# Side-chain swaps in a minibinder against a CN hydrolase domain-containing protein

The target was a CN hydrolase domain-containing protein from Thermoprotei.

Target sequence: MEPGSSPSPVIDIGKAKIALSICFDIRFPELYRIYALSGAELIAIPSAWYRGPLKEETLSFLARSRAHENTIYIAIANQYSQDFTGRSMVIDPLGTIILDLGIGEKYVEYTIDVDYIYEVRKMLPVLELRKPHIYNKYMATKS

Starting binder sequence: LSEEDRRYLEALSPIIRFDEIQDESGQPGFRIRRAKVDPNSREIIILLLEDDRLRIRIEPAEPN

The two are predicted to dock like this:
Amino acid sequence: MEPGSSPSPVIDIGKAKIALSICFDIRFPELYRIYALSGAELIAIPSAWYRGPLKEETLSFLARSRAHENTIYIAIANQYSQDFTGRSMVIDPLGTIILDLGIGEKYVEYTIDVDYIYEVRKMLPVLELRKPHIYNKYMATKS
Amino acid sequence: LSEEDRRYLEALSPIIRFDEIQDESGQPGFRIRRAKVDPNSREIIILLLEDDRLRIRIEPAEPN
Repeated sequence: MEPGSSPSPVIDIGKAKIALSICFDIRFPELYRIYALSGAELIAIPSAWYRGPLKEETLSFLARSRAHENTIYIAIANQYSQDFTGRSMVIDPLGTIILDLGIGEKYVEYTIDVDYIYEVRKMLPVLELRKPHIYNKYMATKS
Repeated sequence: LSEEDRRYLEALSPIIRFDEIQDESGQPGFRIRRAKVDPNSREIIILLLEDDRLRIRIEPAEPN
């Protein structure tokens, strides 16, 4: 471990462990897995602005997949100025969209129970069921 | 927030700003936004610490 350089991509804010991301990175499942394995409970994505139906749909299914496969919450701030707005969303550990701003700029709030993550993991312990020994053999890009 | 967390947040600050705040009641919280302000994409995420829960608030950034 490097002195003062063992960077945790996860920040403990007292009631939750948070990782920070940008919308471009949602294309990299490896990165989100690292956050989850580092203990992240919520990944916050400020200002993700894909415009248009195909791009919005892509962000949506990627974010839902990242939440489900890692059993974490995801919050996306992605507001648009017109009727075809991007969608700010909160997604739960099963991949369910529990808050969706829809159209326009709005102030919204939602209270989450971080302990729900661990209830879901009791039923669907995907992180524990991984086989990293096998994956690591085949995923090294510089070996 | 640990010293290591603050160092990480400083390194991240050209892309994402993460600020400690207090709400109108003095309740502690955090504001998360893109460092570069875009008039068409200025949403911020506020995290407010409540008893055993976390309140997530999404609001437009204040105009400059």

All structures and binding effects described here were computed, and none was measured.

## Round 1: I32->E

Binder I32, on strand 2, rested against target L20 and P46. Against the target, the I32->E variant was predicted to perform far worse than the incumbent, here the starting design. It could not be placed reliably on the target. The likely cause was the cost of burying a carboxylate among nonpolar side chains.

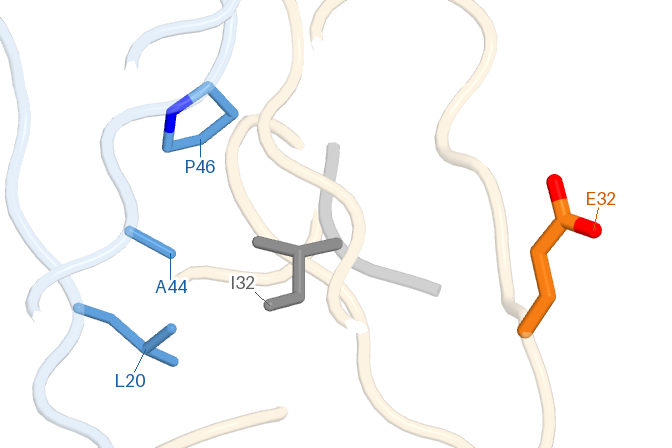
I32->E laid onto the earlier pose near target L20, A44 and P46, with the old side chain gray, the new one orange and target residues blue. The close-ups each come from a single predicted structure, whose polar contacts are dashed; the discussion ignores those that don't recur across predictions.

## Round 2: N40->D

Binder loop residue N40 only grazed target Q79. As a variant of the incumbent, N40->D was modelled as a roughly equal binder and was not kept. The aspartate brushed target Q79 and Y80, probably too lightly to matter.

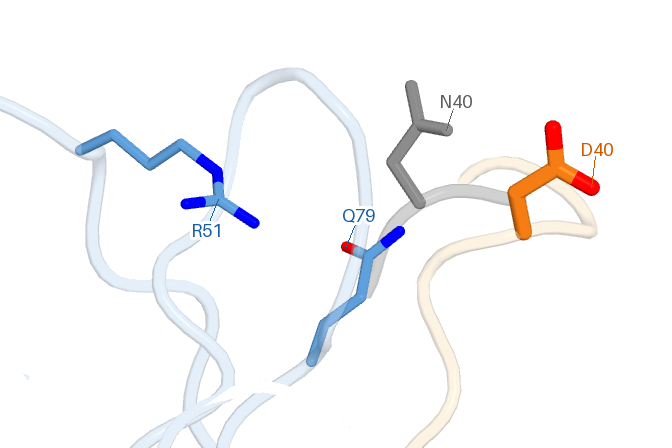
N40->D with target R51 and Q79.

## Round 3: R34->L

Binder R34, on strand 2, lay against target P46 and S47. Next to the incumbent, the R34->L variant was predicted to bind better, and it took over. Leucine kept both contacts and plausibly suited the nonpolar proline ring better than a charged side chain.

The wider interface also changed. Binder N40 gained a backbone hydrogen bond with target Y80, while binder E43 and I45 lost packing. Strand 3 now met the target through binder R42, I44, I46 and L48, suggesting a shift in register that may have contributed.

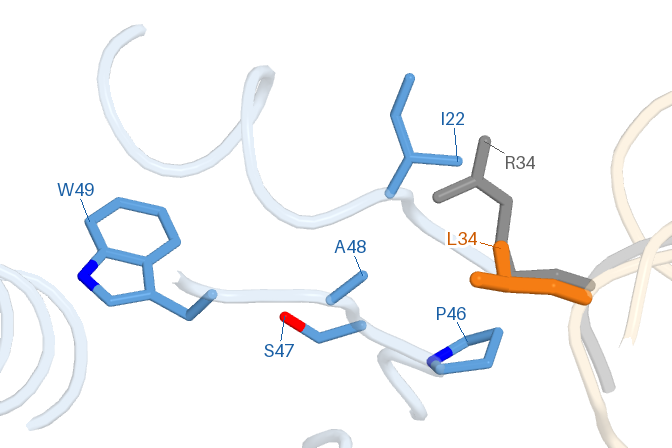
R34->L with target I22, P46, S47, A48 and W49.

## Round 4: N40->D, I44->T and E59->Q

Binder N40 now lay along target Q79, Y80 and S81, and binder I44 nestled among target A44, I45, A75, I76 and A77. Binder E59, on strand 4, skimmed target Y107. When the three swaps were introduced, predicted binding weakened sharply.

Q59 settled against target Y107, but D40 had no stable partner and T44 only grazed target A77. A small polar threonine in a hydrophobic site was a likely culprit, although that swap was not isolated.

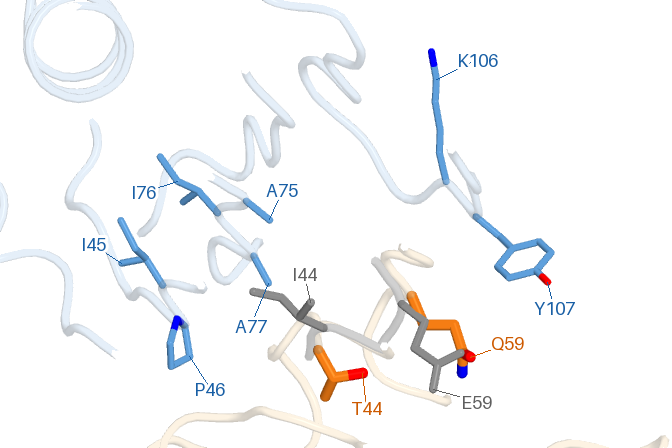
I44->T and E59->Q with target I45, A75, I76, A77 and Y107.

## Round 5: L12->M, L48->Q and E59->L

Binder L12, in helix 1, touched target L20, binder L48 covered target I13 and K15, and binder E59 skimmed target Y107. In this variant, the modelled interaction was greatly weakened. L59 leaned on target Y107, but neither M12 nor Q48 held a lasting contact, and the backbone bond to target Y80 disappeared. Losing the packing of both leucines probably outweighed any gain at position 59.

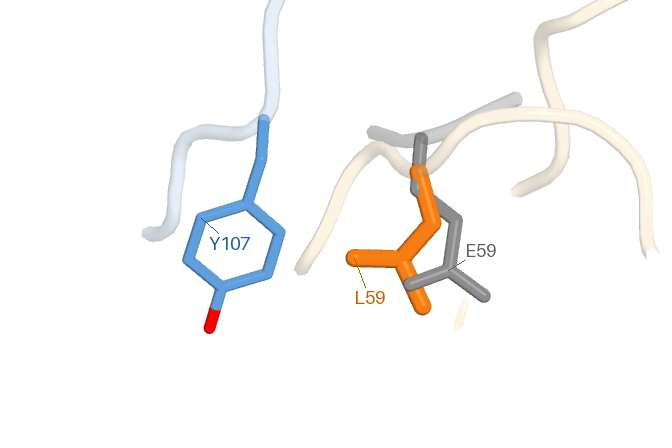
E59->L with target Y107.

## Round 6: D5->S, I15->V and D38->R

Binder D5, in helix 1, rested on target I11. In the binder's loops, I15 grazed target I22 and D38 hydrogen-bonded to target Q79. Against the target, the variant was predicted to perform on par with the incumbent, which stayed.

S5 and V15 made only glancing contacts, while R38 found packing and a hydrogen bond at target Y50. Either these positions were tolerant or their gains and losses cancelled.

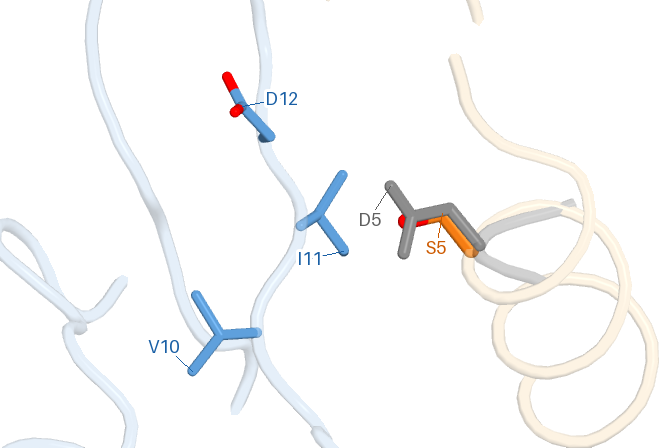
D5->S with target V10, I11 and D12.

## Round 7: N40->D

This swap returned in a different setting, with binder N40 lying against target Q79, Y80 and S81. As a variant of the incumbent, N40->D was computed to be about as effective a binder and was set aside. Aspartate kept those contacts and the backbone bond to target Y80, and binder R42 gained a hydrogen bond to target S88. The near-identical shapes of asparagine and aspartate probably explained the tolerance.

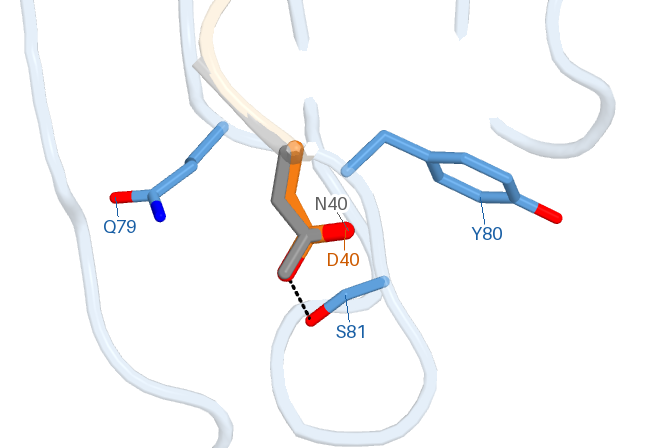
N40->D with target Q79, Y80 and S81.

## Round 8: I56->R

Binder I56, on strand 4, paired its backbone with target Y110 and pressed against target I112. Next to the incumbent, the I56->R variant was predicted to bind far worse. No dependable binding arrangement emerged. A long, charged side chain presumably could not fit this hydrophobic site without disturbing the strand pairing.

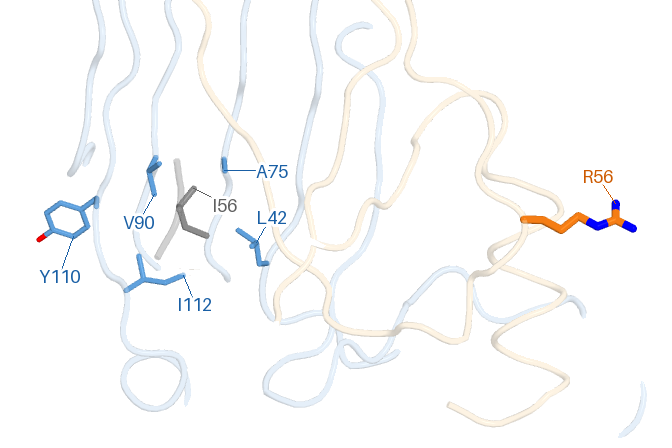
I56->R laid onto the earlier pose, with target L42, A75, V90, Y110 and I112.

## Round 9: L1->Y, I44->L and L54->Y

Binder L1 brushed target I11 and D12, and binder I44 filled the site around target A75 to A77. Binder L54, on strand 4, touched target I112 and V114. With these swaps introduced, predicted binding fell steeply.

Y1 met target I11, and Y54 added hydrogen bonds to the backbone of target K15 and A16, but L44 no longer reached target I45 or I76. The site may have needed isoleucine's branching, or the tyrosines may have been too bulky. This round could not separate those explanations.

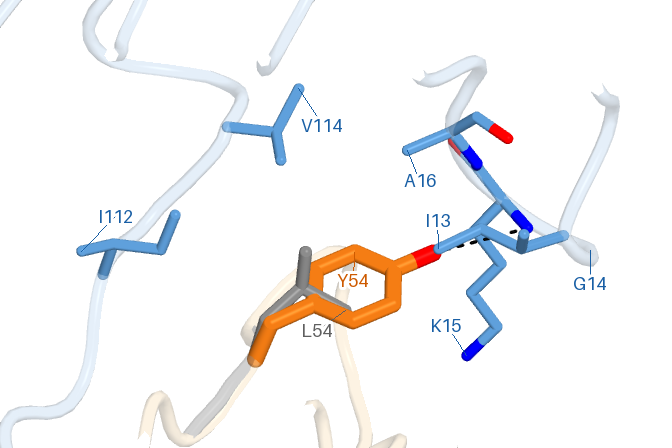
L54->Y with target K15, A16, I112 and V114.

## Round 10: Y8->W, L34->R and R55->W

Binder Y8, in helix 1, lay on target P9 and I11. Binder L34 touched target P46 and S47, and binder R55, on strand 4, touched target E109. In this variant, the computed interaction was severely weakened, and no trustworthy complex was obtained. Restoring R34 reversed an earlier gain, but the starting design had docked with that arginine, so one or both bulky tryptophans probably contributed.

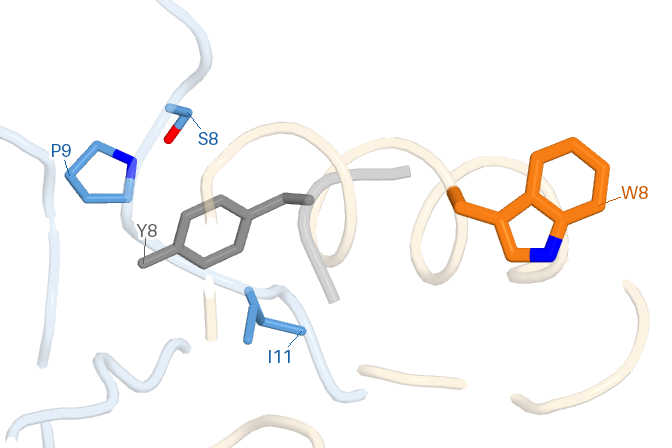
Y8->W laid onto the earlier pose, with target S8, P9 and I11.

## Round 11: F30->Y, N40->D and D52->G

Binder F30, on strand 2, covered target I13, and binder N40 lay along target Q79 to S81. Binder D52, on strand 4, sat near the like-charged target D115. Against the target, the variant was predicted to perform better than the incumbent, and all three swaps were carried forward.

Y30 and D40 kept their predecessors' contacts, while G52 grazed target K15. Relief of charge repulsion was a plausible reason, since N40->D alone had been neutral, but a contribution from F30->Y could not be excluded.

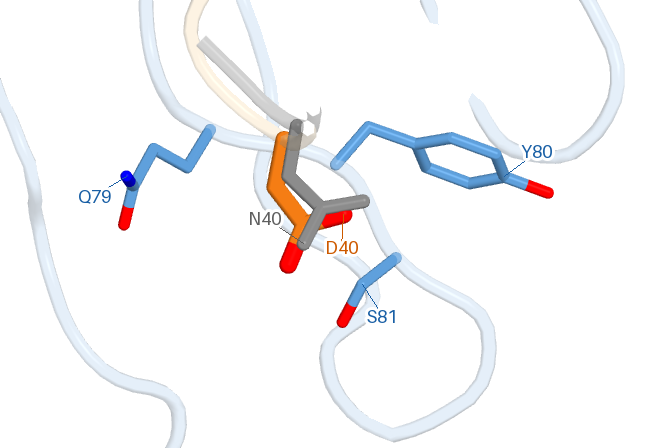
N40->D with target Q79, Y80 and S81.

## Round 12: L1->V

Binder L1 lightly touched target I11, D12 and I13. As a variant of the new incumbent, L1->V was predicted to be a comparable binder and was not adopted. Valine still brushed target I11 and D12, suggesting that this loosely engaged chain end mattered little.

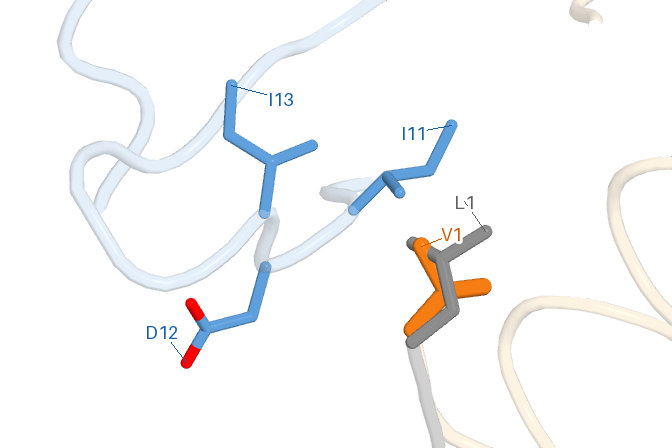
L1->V with target I11, D12 and I13.

## Round 13: Y8->L

Binder Y8 still rested on target P9 and I11. Next to the incumbent, the Y8->L variant was expected to bind about equally well, so tyrosine stayed. Leucine preserved both contacts, implying that nonpolar packing sufficed here without an aromatic ring or hydroxyl.

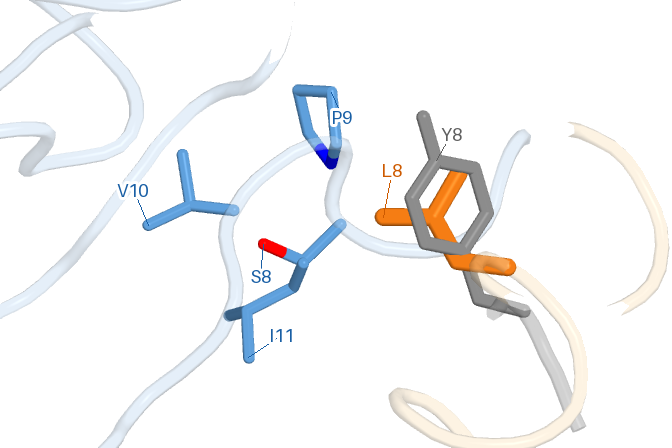
Y8->L with target S8, P9, V10 and I11.

## Round 14: Y30->S

Binder Y30 lay over target I13. Once Y30->S was introduced, modelled binding weakened drastically. The variant had no reliable placement on the target. Both phenylalanine and tyrosine had served here, so the ring's bulk probably mattered more than a hydroxyl, whether for covering the target or supporting the binder's fold.

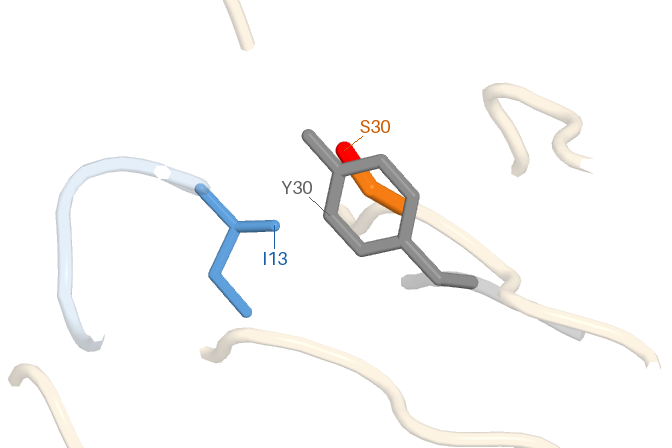
Y30->S laid onto the earlier pose, with target I13.

## Round 15: D40->I, I44->Y and R57->Y

Binder D40 paired with target Y80, binder I44 occupied its hydrophobic site, and binder R57, on strand 4, formed a salt bridge with target E109. In this variant, the predicted interaction was much weakened.

The binder shifted, leaving I40 without a stable contact. Y44 lay against target A77, N78, S88 and L101, and Y57 traded the salt bridge for packing on target Y107. An oversized ring at position 44 may have forced the move, though any of the swaps could have contributed.

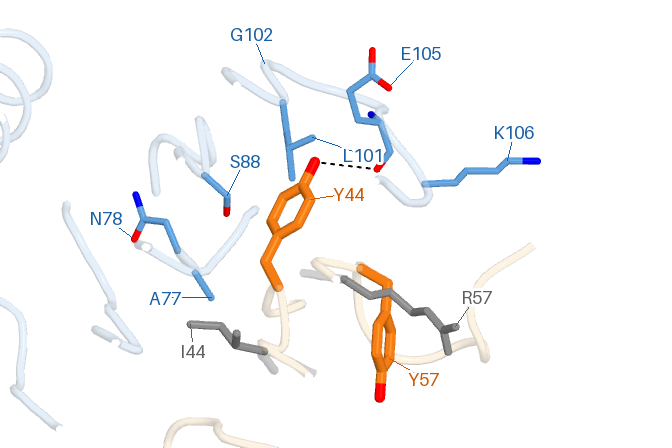
I44->Y and R57->Y, with the old binder laid onto the new pose near target A77, N78, S88, L101 and E105.

## Round 16: L9->M, S41->P and E59->R

Binder L9, in helix 1, touched target I11, and binder loop residue S41 hydrogen-bonded to target Q79. Binder E59 skimmed target K106 and Y107. Against the target, the variant was predicted to perform worse than the incumbent.

M9 also reached target L20, and R59 leaned on target Y107. However, P41 lost the hydrogen bond, and neighbouring D40 lost its packing on target Y80. Proline's rigid backbone and lack of a hydrogen-bond donor offered a likely explanation, though it was never tested alone.

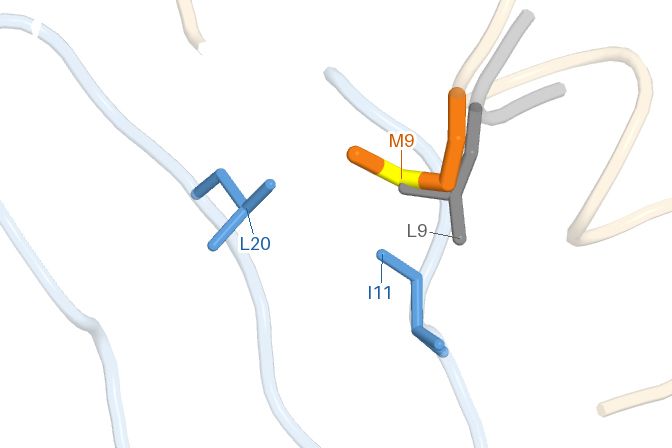
L9->M with target I11 and L20.

## The resulting design

The overall best was the round 11 design, carrying F30->Y, R34->L, N40->D and D52->G. It was predicted to bind far better than the start, and its interface was modelled with confidence.

Final binder sequence: LSEEDRRYLEALSPIIRFDEIQDESGQPGYRIRLAKVDPDSREIIILLLEDGRLRIRIEPAEPN

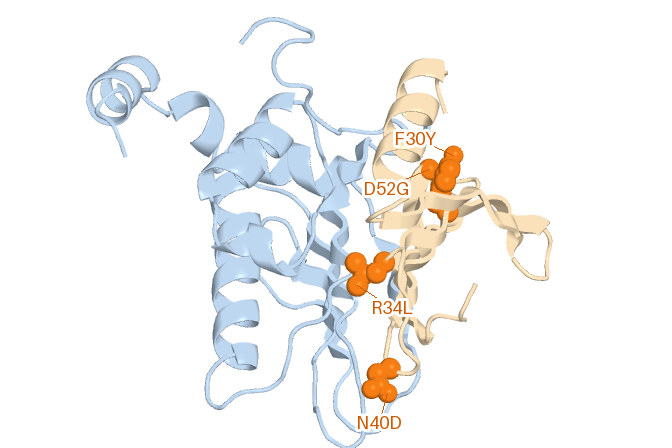
The final complex, with the target pale blue, the binder pale orange and side chains that differ from the start as orange spheres.

## What this target wanted from a binder

The predictions favored a broad hydrophobic face with closely fitted side chains. On the binder, that meant an aromatic ring at position 30 over target I13, isoleucine at 32 and leucine at 34 around target P46, and isoleucine at 56 beside target I112. Combined swaps suggested, less directly, keeping binder L12, I44 and L48.

The favored design also paired the backbones of binder L54, I56 and I58 with target I112, Y110 and V108. Binder R57 bridged to target E109, and the loop holding S41 and either asparagine or aspartate at 40 engaged target Q79 and Y80. Binder position 1 tolerated valine, and position 8 tolerated leucine.

The predictions disfavored charges at binder positions 32 and 56 and loss of the ring at 30. More tentatively, they argued against reshaping I44, placing proline at 41, or leaving an acidic residue at 52 beside target D115.